Changing a nanobody against a Chloroflexota clan AA aspartic protease

The target, a clan AA aspartic protease from Chloroflexota: MGHIYVDSIIQSKDGERTVKMSVDTGSTFSMLPQALVAELAMMQLPGWKQKVELADGSVKEYPVAIGTIEVAGRKSTGERVLIAEVSEPVLGVLTLEALGLTVDPTTREVKASRSWQARGPWEARPIA

The starting nanobody (VHH): EVQLVESGGGLVQAGGSLRLSCVASGITVSDSYLAWYRQPPGNERDWVATIYDDIILYADSVKGRFTVSRDNAKNTLYLQMNSLEPEDTATYYCWDQENDIWGQGTLVTVSS

The two are predicted to dock like this:
Amino acid sequence: MGHIYVDSIIQSKDGERTVKMSVDTGSTFSMLPQALVAELAMMQLPGWKQKVELADGSVKEYPVAIGTIEVAGRKSTGERVLIAEVSEPVLGVLTLEALGLTVDPTTREVKASRSWQARGPWEARPIA
Amino acid sequence: EVQLVESGGGLVQAGGSLRLSCVASGITVSDSYLAWYRQPPGNERDWVATIYDDIILYADSVKGRFTVSRDNAKNTLYLQMNSLEPEDTATYYCWDQENDIWGQGTLVTVSS
Repeated sequence: MGHIYVDSIIQSKDGERTVKMSVDTGSTFSMLPQALVAELAMMQLPGWKQKVELADGSVKEYPVAIGTIEVAGRKSTGERVLIAEVSEPVLGVLTLEALGLTVDPTTREVKASRSWQARGPWEARPIA
Repeated sequence: EVQLVESGGGLVQAGGSLRLSCVASGITVSDSYLAWYRQPPGNERDWVATIYDDIILYADSVKGRFTVSRDNAKNTLYLQMNSLEPEDTATYYCWDQENDIWGQGTLVTVSS
């Protein structure tokens, strides 16, 4: 896990930037350090925090930023990310699902999700 | 000087509708990260909706009932509130992220 990197294009009102992100299918949320959120001019929601249960059972609250994220030509607008003390940016499961992407466990590459390809106009799955 | 001025609040019966306005000066609404917040009496401010670029996000409690829109010619952000409930009673605020500026608020009271 965490050995897969992708280039992510993050868009803001100041333009767009390519950010190298570590793909972590064990993380529900994408995470960016505060300095990077500020550099990217992402929208930060005052007073809005995301509660996350950690592996030791404790609960931690993270501030949230919003941006448009593009990976492999697939774009998710209004994508929520946690602002966290991480050594490198993390691309989590909710962002992968929003983009219709998954990790192939055999090749360890990011590819189109089978469930995304089946989600034509006749079927949709809500994401939290 | 950046200013945000909310208006359109008032007393309305449950199930009714109101349209709030946020008139901006010193910024361009179409180029700004803007949000609606509300502060119920005796409580903290709660996020209601956000607009940036062409993206609009809603809090779960208002999704499907509230709609955000813009009028670029009037440099005004709107909040259309339908199917109002007593728990929607609050002072509603417009917020600009870049300058960290809040309006003075407009009071909405929903009676049962």

The site on the target combines a largely hydrophobic loop from Ala41 to Trp48, strand residues Ile66 to Thr68, Thr77, Gly78 and Arg80, and the stretch from Gln11 to Lys13. All structures here are predicted, and every outcome is computed from them rather than measured. Numbering is sequential along each chain, not by an antibody scheme. Each step is made on the baseline, meaning the best design so far.

Step 1 is p.Thr50Asn in the binder's CDR2, where threonine rests against target Met43 and Leu45. The variant scores below the baseline. It has no reliable modelled placement, but asparagine is plausibly too polar for these greasy neighbours.

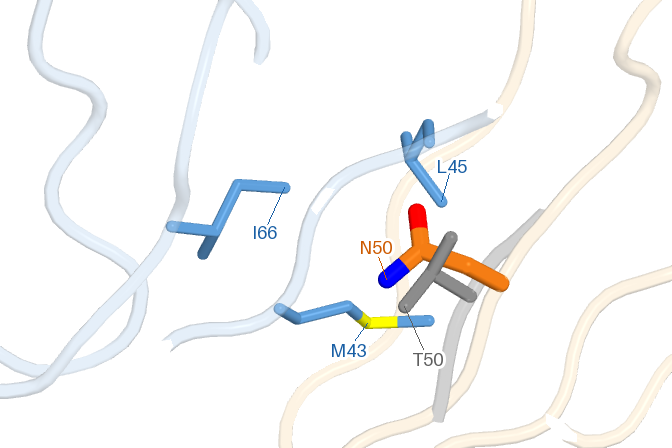
The p.Thr50Asn change, old side chain gray and new one orange, with target Met43, Leu45 and Ile66 in blue. The close-ups each come from a single predicted structure, whose polar contacts are dashed; the text goes by what most predictions agree on, which may be fewer bonds.

Step 2 pairs p.Ile55Tyr in CDR2 with p.Glu98Trp in CDR3. The isoleucine touches target Thr77 and Gly78, and the glutamate forms a salt bridge with target Lys13. The pair comes out behind in the prediction, with its position on the target uncertain. Either the lost charge pair or the added bulk could be responsible.

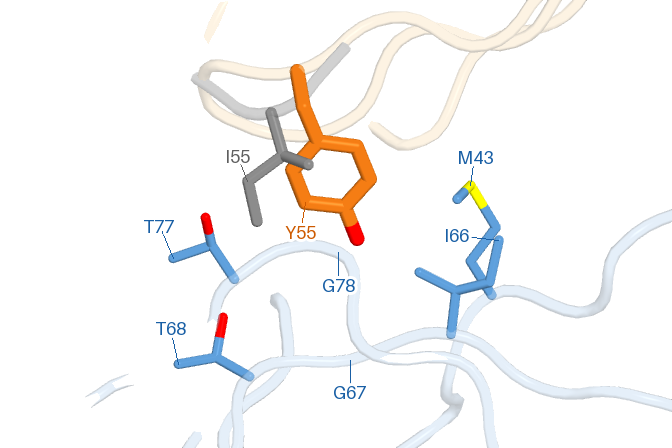
The p.Ile55Tyr change near target Ile66, Thr77 and Gly78.

Step 3 is p.Ile55Lys, replacing the same isoleucine beside target Thr77 and Gly78. This design is expected to be a stronger binder and becomes the baseline. Lysine keeps the Gly78 contact and hydrogen bonds to the Thr77 backbone, suggesting that a flexible chain with a donor at its tip suits this strand. Binder Tyr52 also gains contact with target Gly78, while binder Tyr33 and Gln97 lose hydrogen bonds to the target backbone at Ala41 and Met42, respectively.

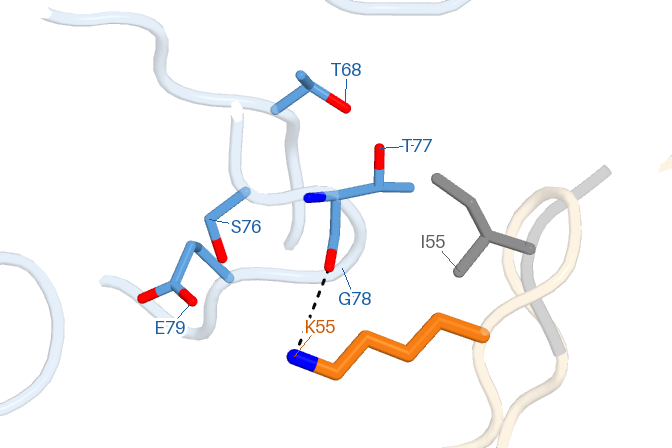
The p.Ile55Lys change beside target Ser76, Thr77, Gly78 and Glu79.

Step 4 tries p.Thr50Asn with Lys55 in place, where the threonine contacts target Met43 and Ile66. It falls far behind in the prediction. No dependable complex emerges, again consistent with an amide being poorly suited to a nonpolar patch.

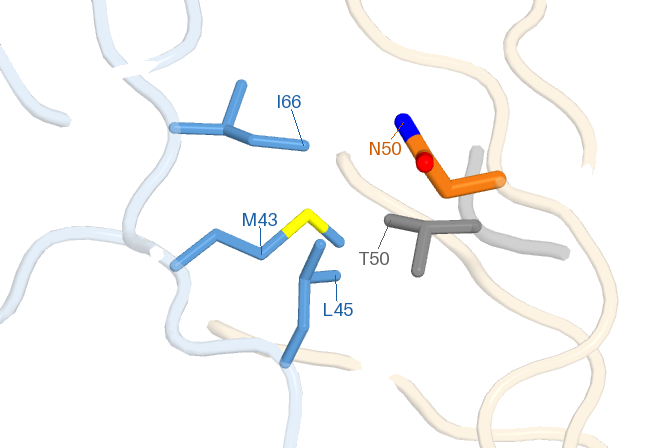
The p.Thr50Asn change among target Met43, Leu45 and Ile66.

Step 5 combines p.Tyr52Arg and p.Asp53Ile in CDR2. The tyrosine spreads across target Met43, Ile66, Gly67, Thr77 and Gly78, and the aspartate touches Thr77. A much weaker binder is expected, and its placement is unresolved. Putting a charge where a broad ring lay is a likely cost, though the two changes are not separated here.

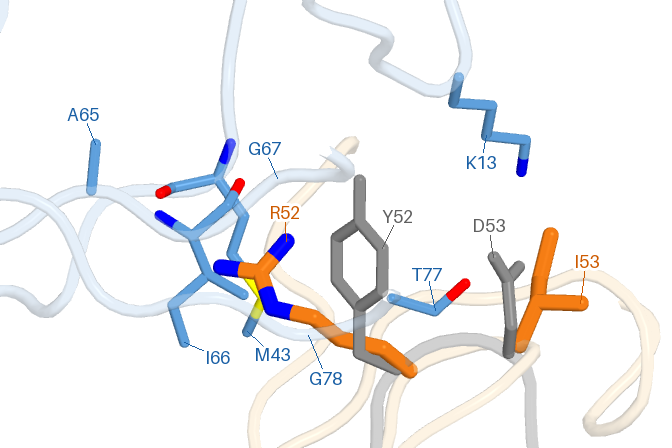
The p.Tyr52Arg and p.Asp53Ile changes, overlaid on the earlier pose near target Met43, Ile66 and Thr77.

Step 6 makes p.Asp53Gln and, in CDR3, p.Gln97Trp. The old residues touch target Thr77 and Met43, respectively. The result scores far above the baseline, and both changes are carried forward. Binder Gln53 still meets Thr77, Trp97 lies against target Lys13 as well as Met43, and binder Glu98 adds close contact with Lys13. The indole probably covers nonpolar parts of both target side chains, but removing the charge at position 53 may also matter.

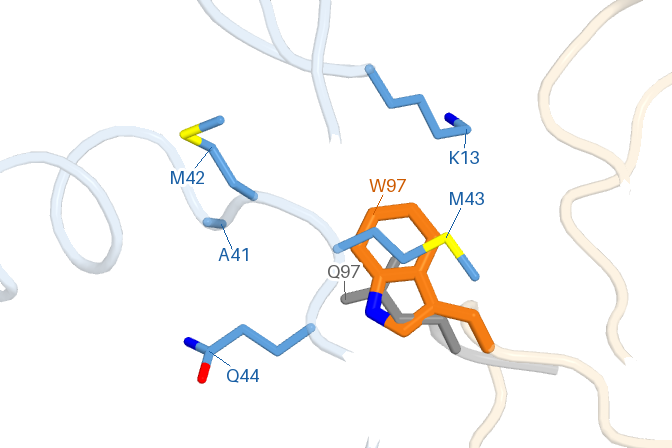
The p.Gln97Trp change with target Lys13 and Ala41 to Gln44.

Step 7 brings p.Tyr33Lys in CDR1 together with p.Trp97Gly. Both old rings touch target Lys13, and the tryptophan also covers Met43. The prediction puts this variant far behind, without settling on a binding mode. Glycine removes a large contact surface and the new lysine may repel Lys13, so either could hurt.

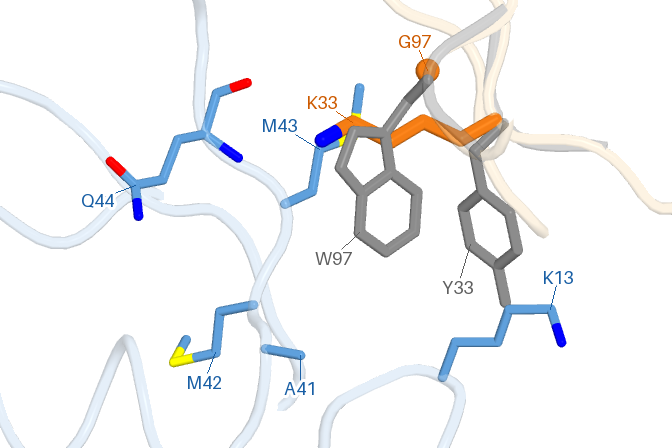
The p.Trp97Gly and p.Tyr33Lys changes, overlaid on the earlier pose near target Lys13 and Met43.

Step 8 is p.Tyr33Phe with p.Tyr58Asp. Binder Tyr33 leans on target Lys13, while Tyr58 in CDR2 only grazes target Arg80. This pair scores far below the baseline. The nanobody shifts, with Phe33 meeting target Met43, Leu45 and Ile66 and Asp58 finding no lasting partner. Binder Gln53 and Lys55 gain hydrogen bonds to target Thr77, but binder Thr50 loses target Met43, and Tyr52 loses target Ile66 and Gly67. The disturbed CDR2 packing may outweigh the new bonds.

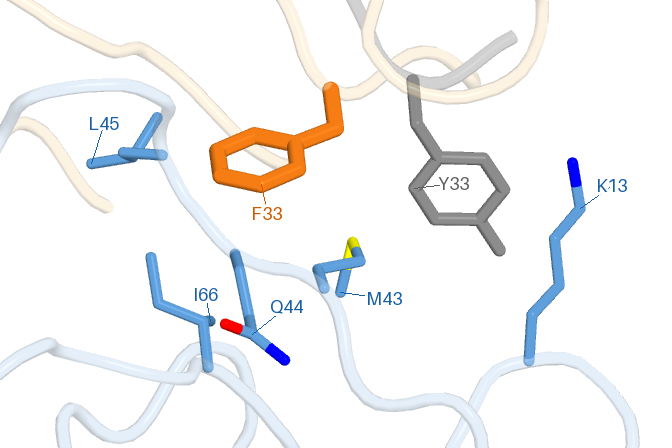
The p.Tyr33Phe change with target Lys13, Met43, Leu45 and Ile66.

Step 9 is p.Trp95Arg in CDR3, where the indole sits against target Pro46. The design is expected to be a far weaker binder and cannot be placed with confidence. Aromatic faces pair well with proline rings, and a flexible, charged arginine probably makes a poor substitute.

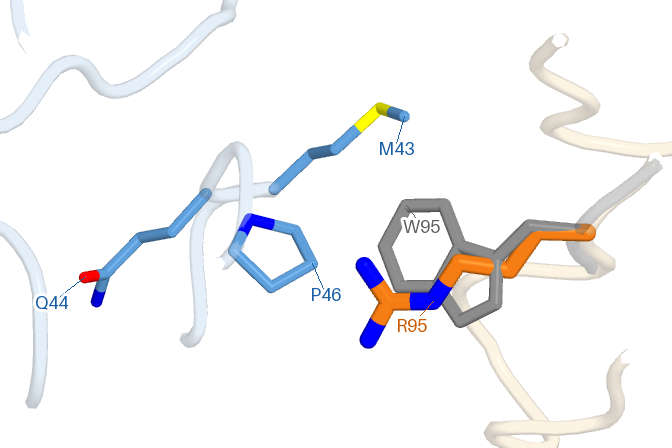
The p.Trp95Arg change, overlaid on the earlier pose by target Met43, Gln44 and Pro46.

Step 10 joins p.Tyr52Gln to p.Trp95Arg, replacing the rings on the target's Ile66 patch and Pro46. It comes out far behind in the prediction, with no trustworthy contacts to read. Since the arginine causes a large drop alone, this says little about the glutamine.

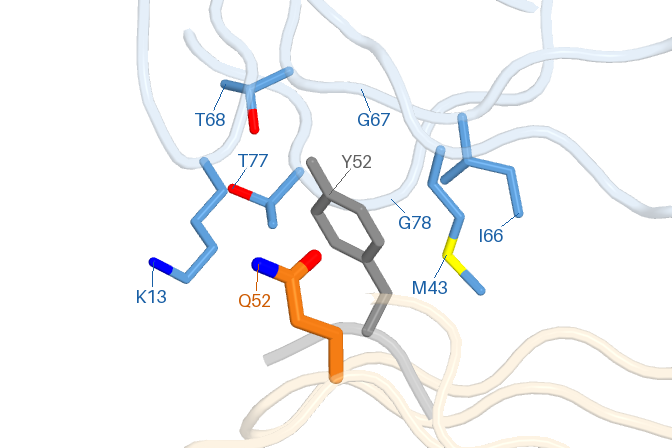
The p.Tyr52Gln change, overlaid on the earlier pose by target Met43, Ile66 and Gly78.

Step 11 combines p.Thr50Asn and p.Tyr52Leu. Both old residues touch target Met43, with the tyrosine extending over the strands. The variant scores far below the baseline, and its docking is uncertain. Leucine may cover less surface than the ring, but the asparagine could explain the drop by itself.

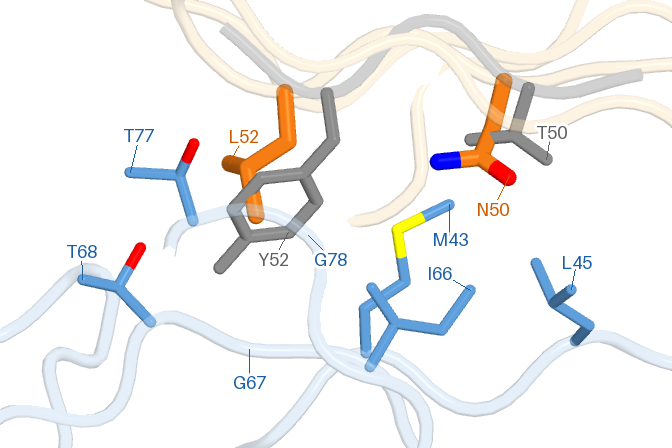
The p.Tyr52Leu and p.Thr50Asn changes near target Met43, Leu45 and Ile66.

Step 12 makes p.Tyr33Arg and p.Leu57Arg. The tyrosine contacts target Lys13, and the CDR2 leucine contacts target Ile66 and Arg80. Much weaker binding is predicted, with no convincing arrangement of the complex. Each arginine would sit near a positive target residue, so repulsion is a reasonable guess.

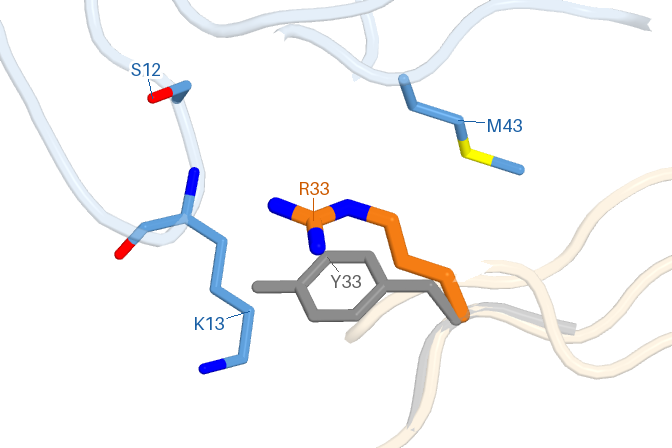
The p.Tyr33Arg change, overlaid on the earlier pose beside target Ser12, Lys13 and Met43.

Step 13 is p.Tyr52Phe with p.Leu57Pro. The tyrosine spans target Met43 and the strands, including Thr77, and the leucine meets target Ile66 and Arg80. The pair lands far behind in the prediction. Binder Phe52 keeps the ring's contacts except Thr77, while Pro57 only brushes target Ile66 and Gly78, and binder Trp95 gains target Met43. Proline may cost packing and distort the backbone, though the missing hydroxyl could contribute too.

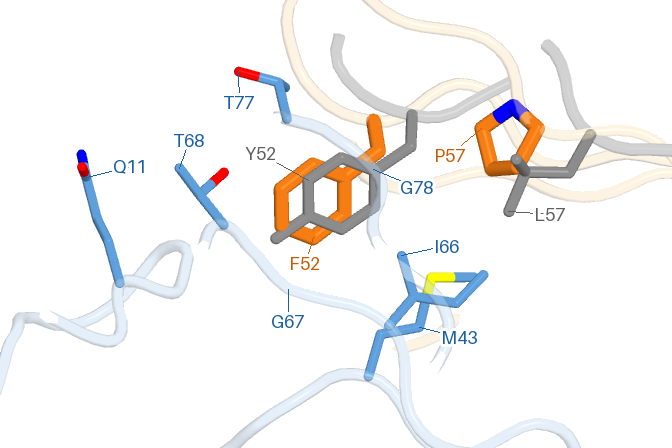
The p.Tyr52Phe and p.Leu57Pro changes with target Met43, Ile66, Thr77 and Gly78.

Step 14 is p.Trp97Phe, at the ring lying on target Lys13 and Met43. It scores about level with the baseline, so tryptophan stays. Phenylalanine keeps both contacts and adds target Met42. Binder Tyr33 and Trp95 also reach target Met43, and binder Thr50 reaches target Ile66. A smaller aromatic apparently suffices here, and extra contacts need not mean a better prediction.

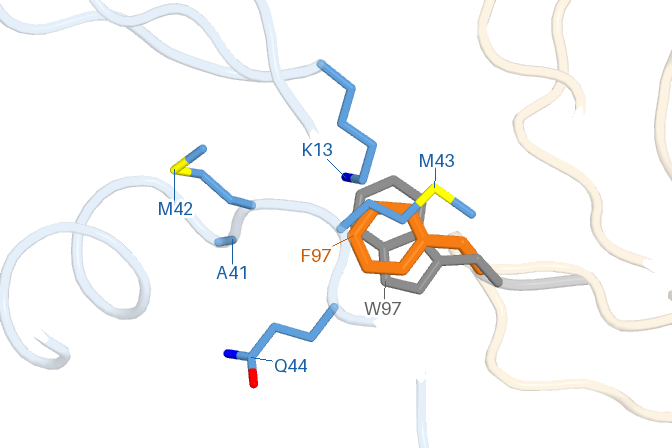
The p.Trp97Phe change beside target Lys13, Met42 and Met43.

Step 15 tests p.Tyr52Arg alone, replacing the ring over target Met43, Ile66, Gly67, Thr77 and Gly78. A far weaker binder is expected, and no reliable placement is found. This change is enough for a large loss, probably because the flat, glycine-containing surface suits a ring better than a charge.

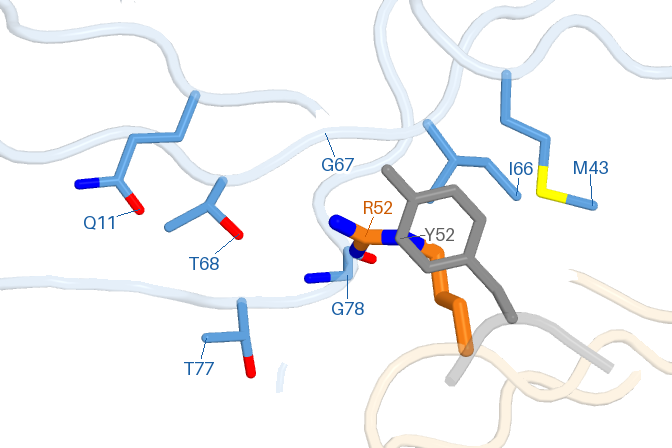
The p.Tyr52Arg change near target Met43, Ile66, Gly67 and Gly78.

Step 16 pairs p.Thr50Met with p.Tyr58Arg. The threonine touches target Met43, and the tyrosine skims target Arg80. The design scores far below the baseline. Binder Met50 reaches target Met43 and Leu45, and Arg58 makes a backbone hydrogen bond with Arg80. Binder Tyr33 gains Met43 and Lys55 bonds to the target's Thr77 backbone, while Tyr52 loses target Gly67. These mostly added contacts do not explain the result.

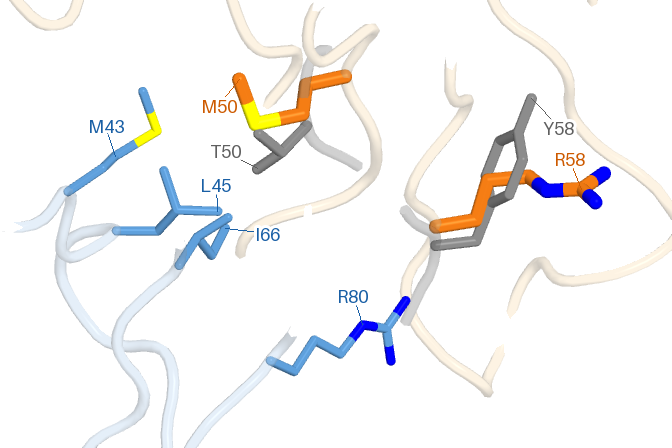
The p.Thr50Met and p.Tyr58Arg changes with target Met43, Leu45, Ile66 and Arg80.

Step 17 combines p.Tyr52His and p.Lys55Asp, whose old side chains share target Thr77 and Gly78. The prediction leaves it far behind, with the binding mode in doubt. A smaller, more polar ring and a short acid may both cover the strands poorly, but neither is tested alone.

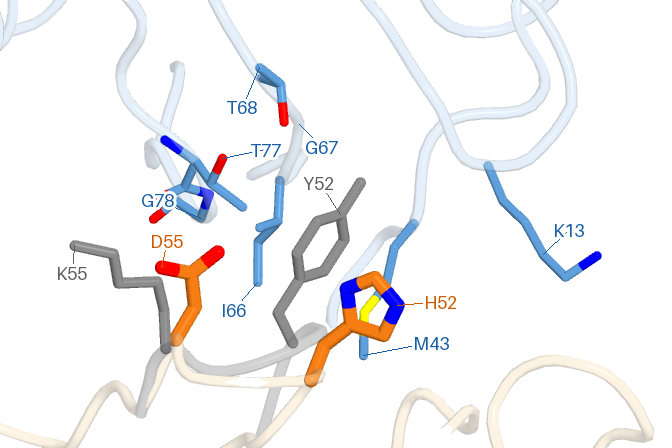
The p.Tyr52His and p.Lys55Asp changes, overlaid on the earlier pose near target Ile66, Thr77 and Gly78.

Step 18 is p.Tyr58Thr, at the tyrosine in glancing contact with target Arg80. Predicted binding is essentially unchanged, and the baseline stays. Threonine makes no consistent target contact, suggesting that this ring contributes little.

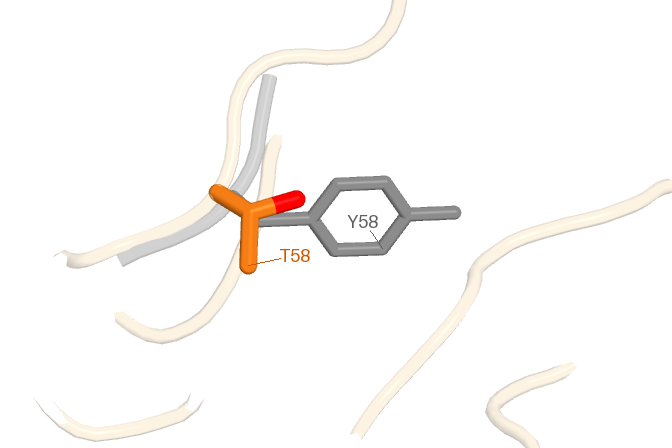
The p.Tyr58Thr change, with no target residue near enough to draw.

The best design overall comes from step 6 and carries p.Asp53Gln, p.Ile55Lys and p.Gln97Trp. It is expected to be a much stronger binder than the start, and its interface is predicted with confidence.

Its sequence: EVQLVESGGGLVQAGGSLRLSCVASGITVSDSYLAWYRQPPGNERDWVATIYQDKILYADSVKGRFTVSRDNAKNTLYLQMNSLEPEDTATYYCWDWENDIWGQGTLVTVSS

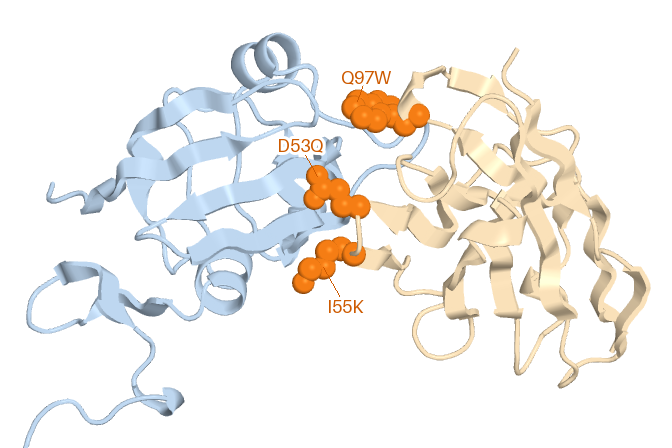
The whole final complex, target pale blue and binder pale orange, with side chains that differ from the start as orange spheres.

Against this target, the predictions favor aromatic and nonpolar cover of Met43, Pro46 and the strands around Ile66. On the binder, that means tyrosine at 52, tryptophan at 95, and tryptophan or phenylalanine at 97, with a small threonine at 50. Lysine is preferred over isoleucine at 55, although its backbone hydrogen bond does not persist in the final model. Gln53 is supported only together with Trp97.

Binder Tyr33 and Glu98 at target Lys13, and binder Leu57 at target Ile66 and Arg80, look worth keeping, though they are only changed in pairs. The binder's framework also takes part, untested: Tyr37 hydrogen bonds to the target's Pro46 backbone, and Trp47 lies on target Leu45 and Trp48. Binder position 58 tolerates threonine. The predictions most clearly disfavor asparagine at 50 and arginine at 52 or 95, and, less certainly, proline at 57 or new positive charges facing target Lys13 and Arg80.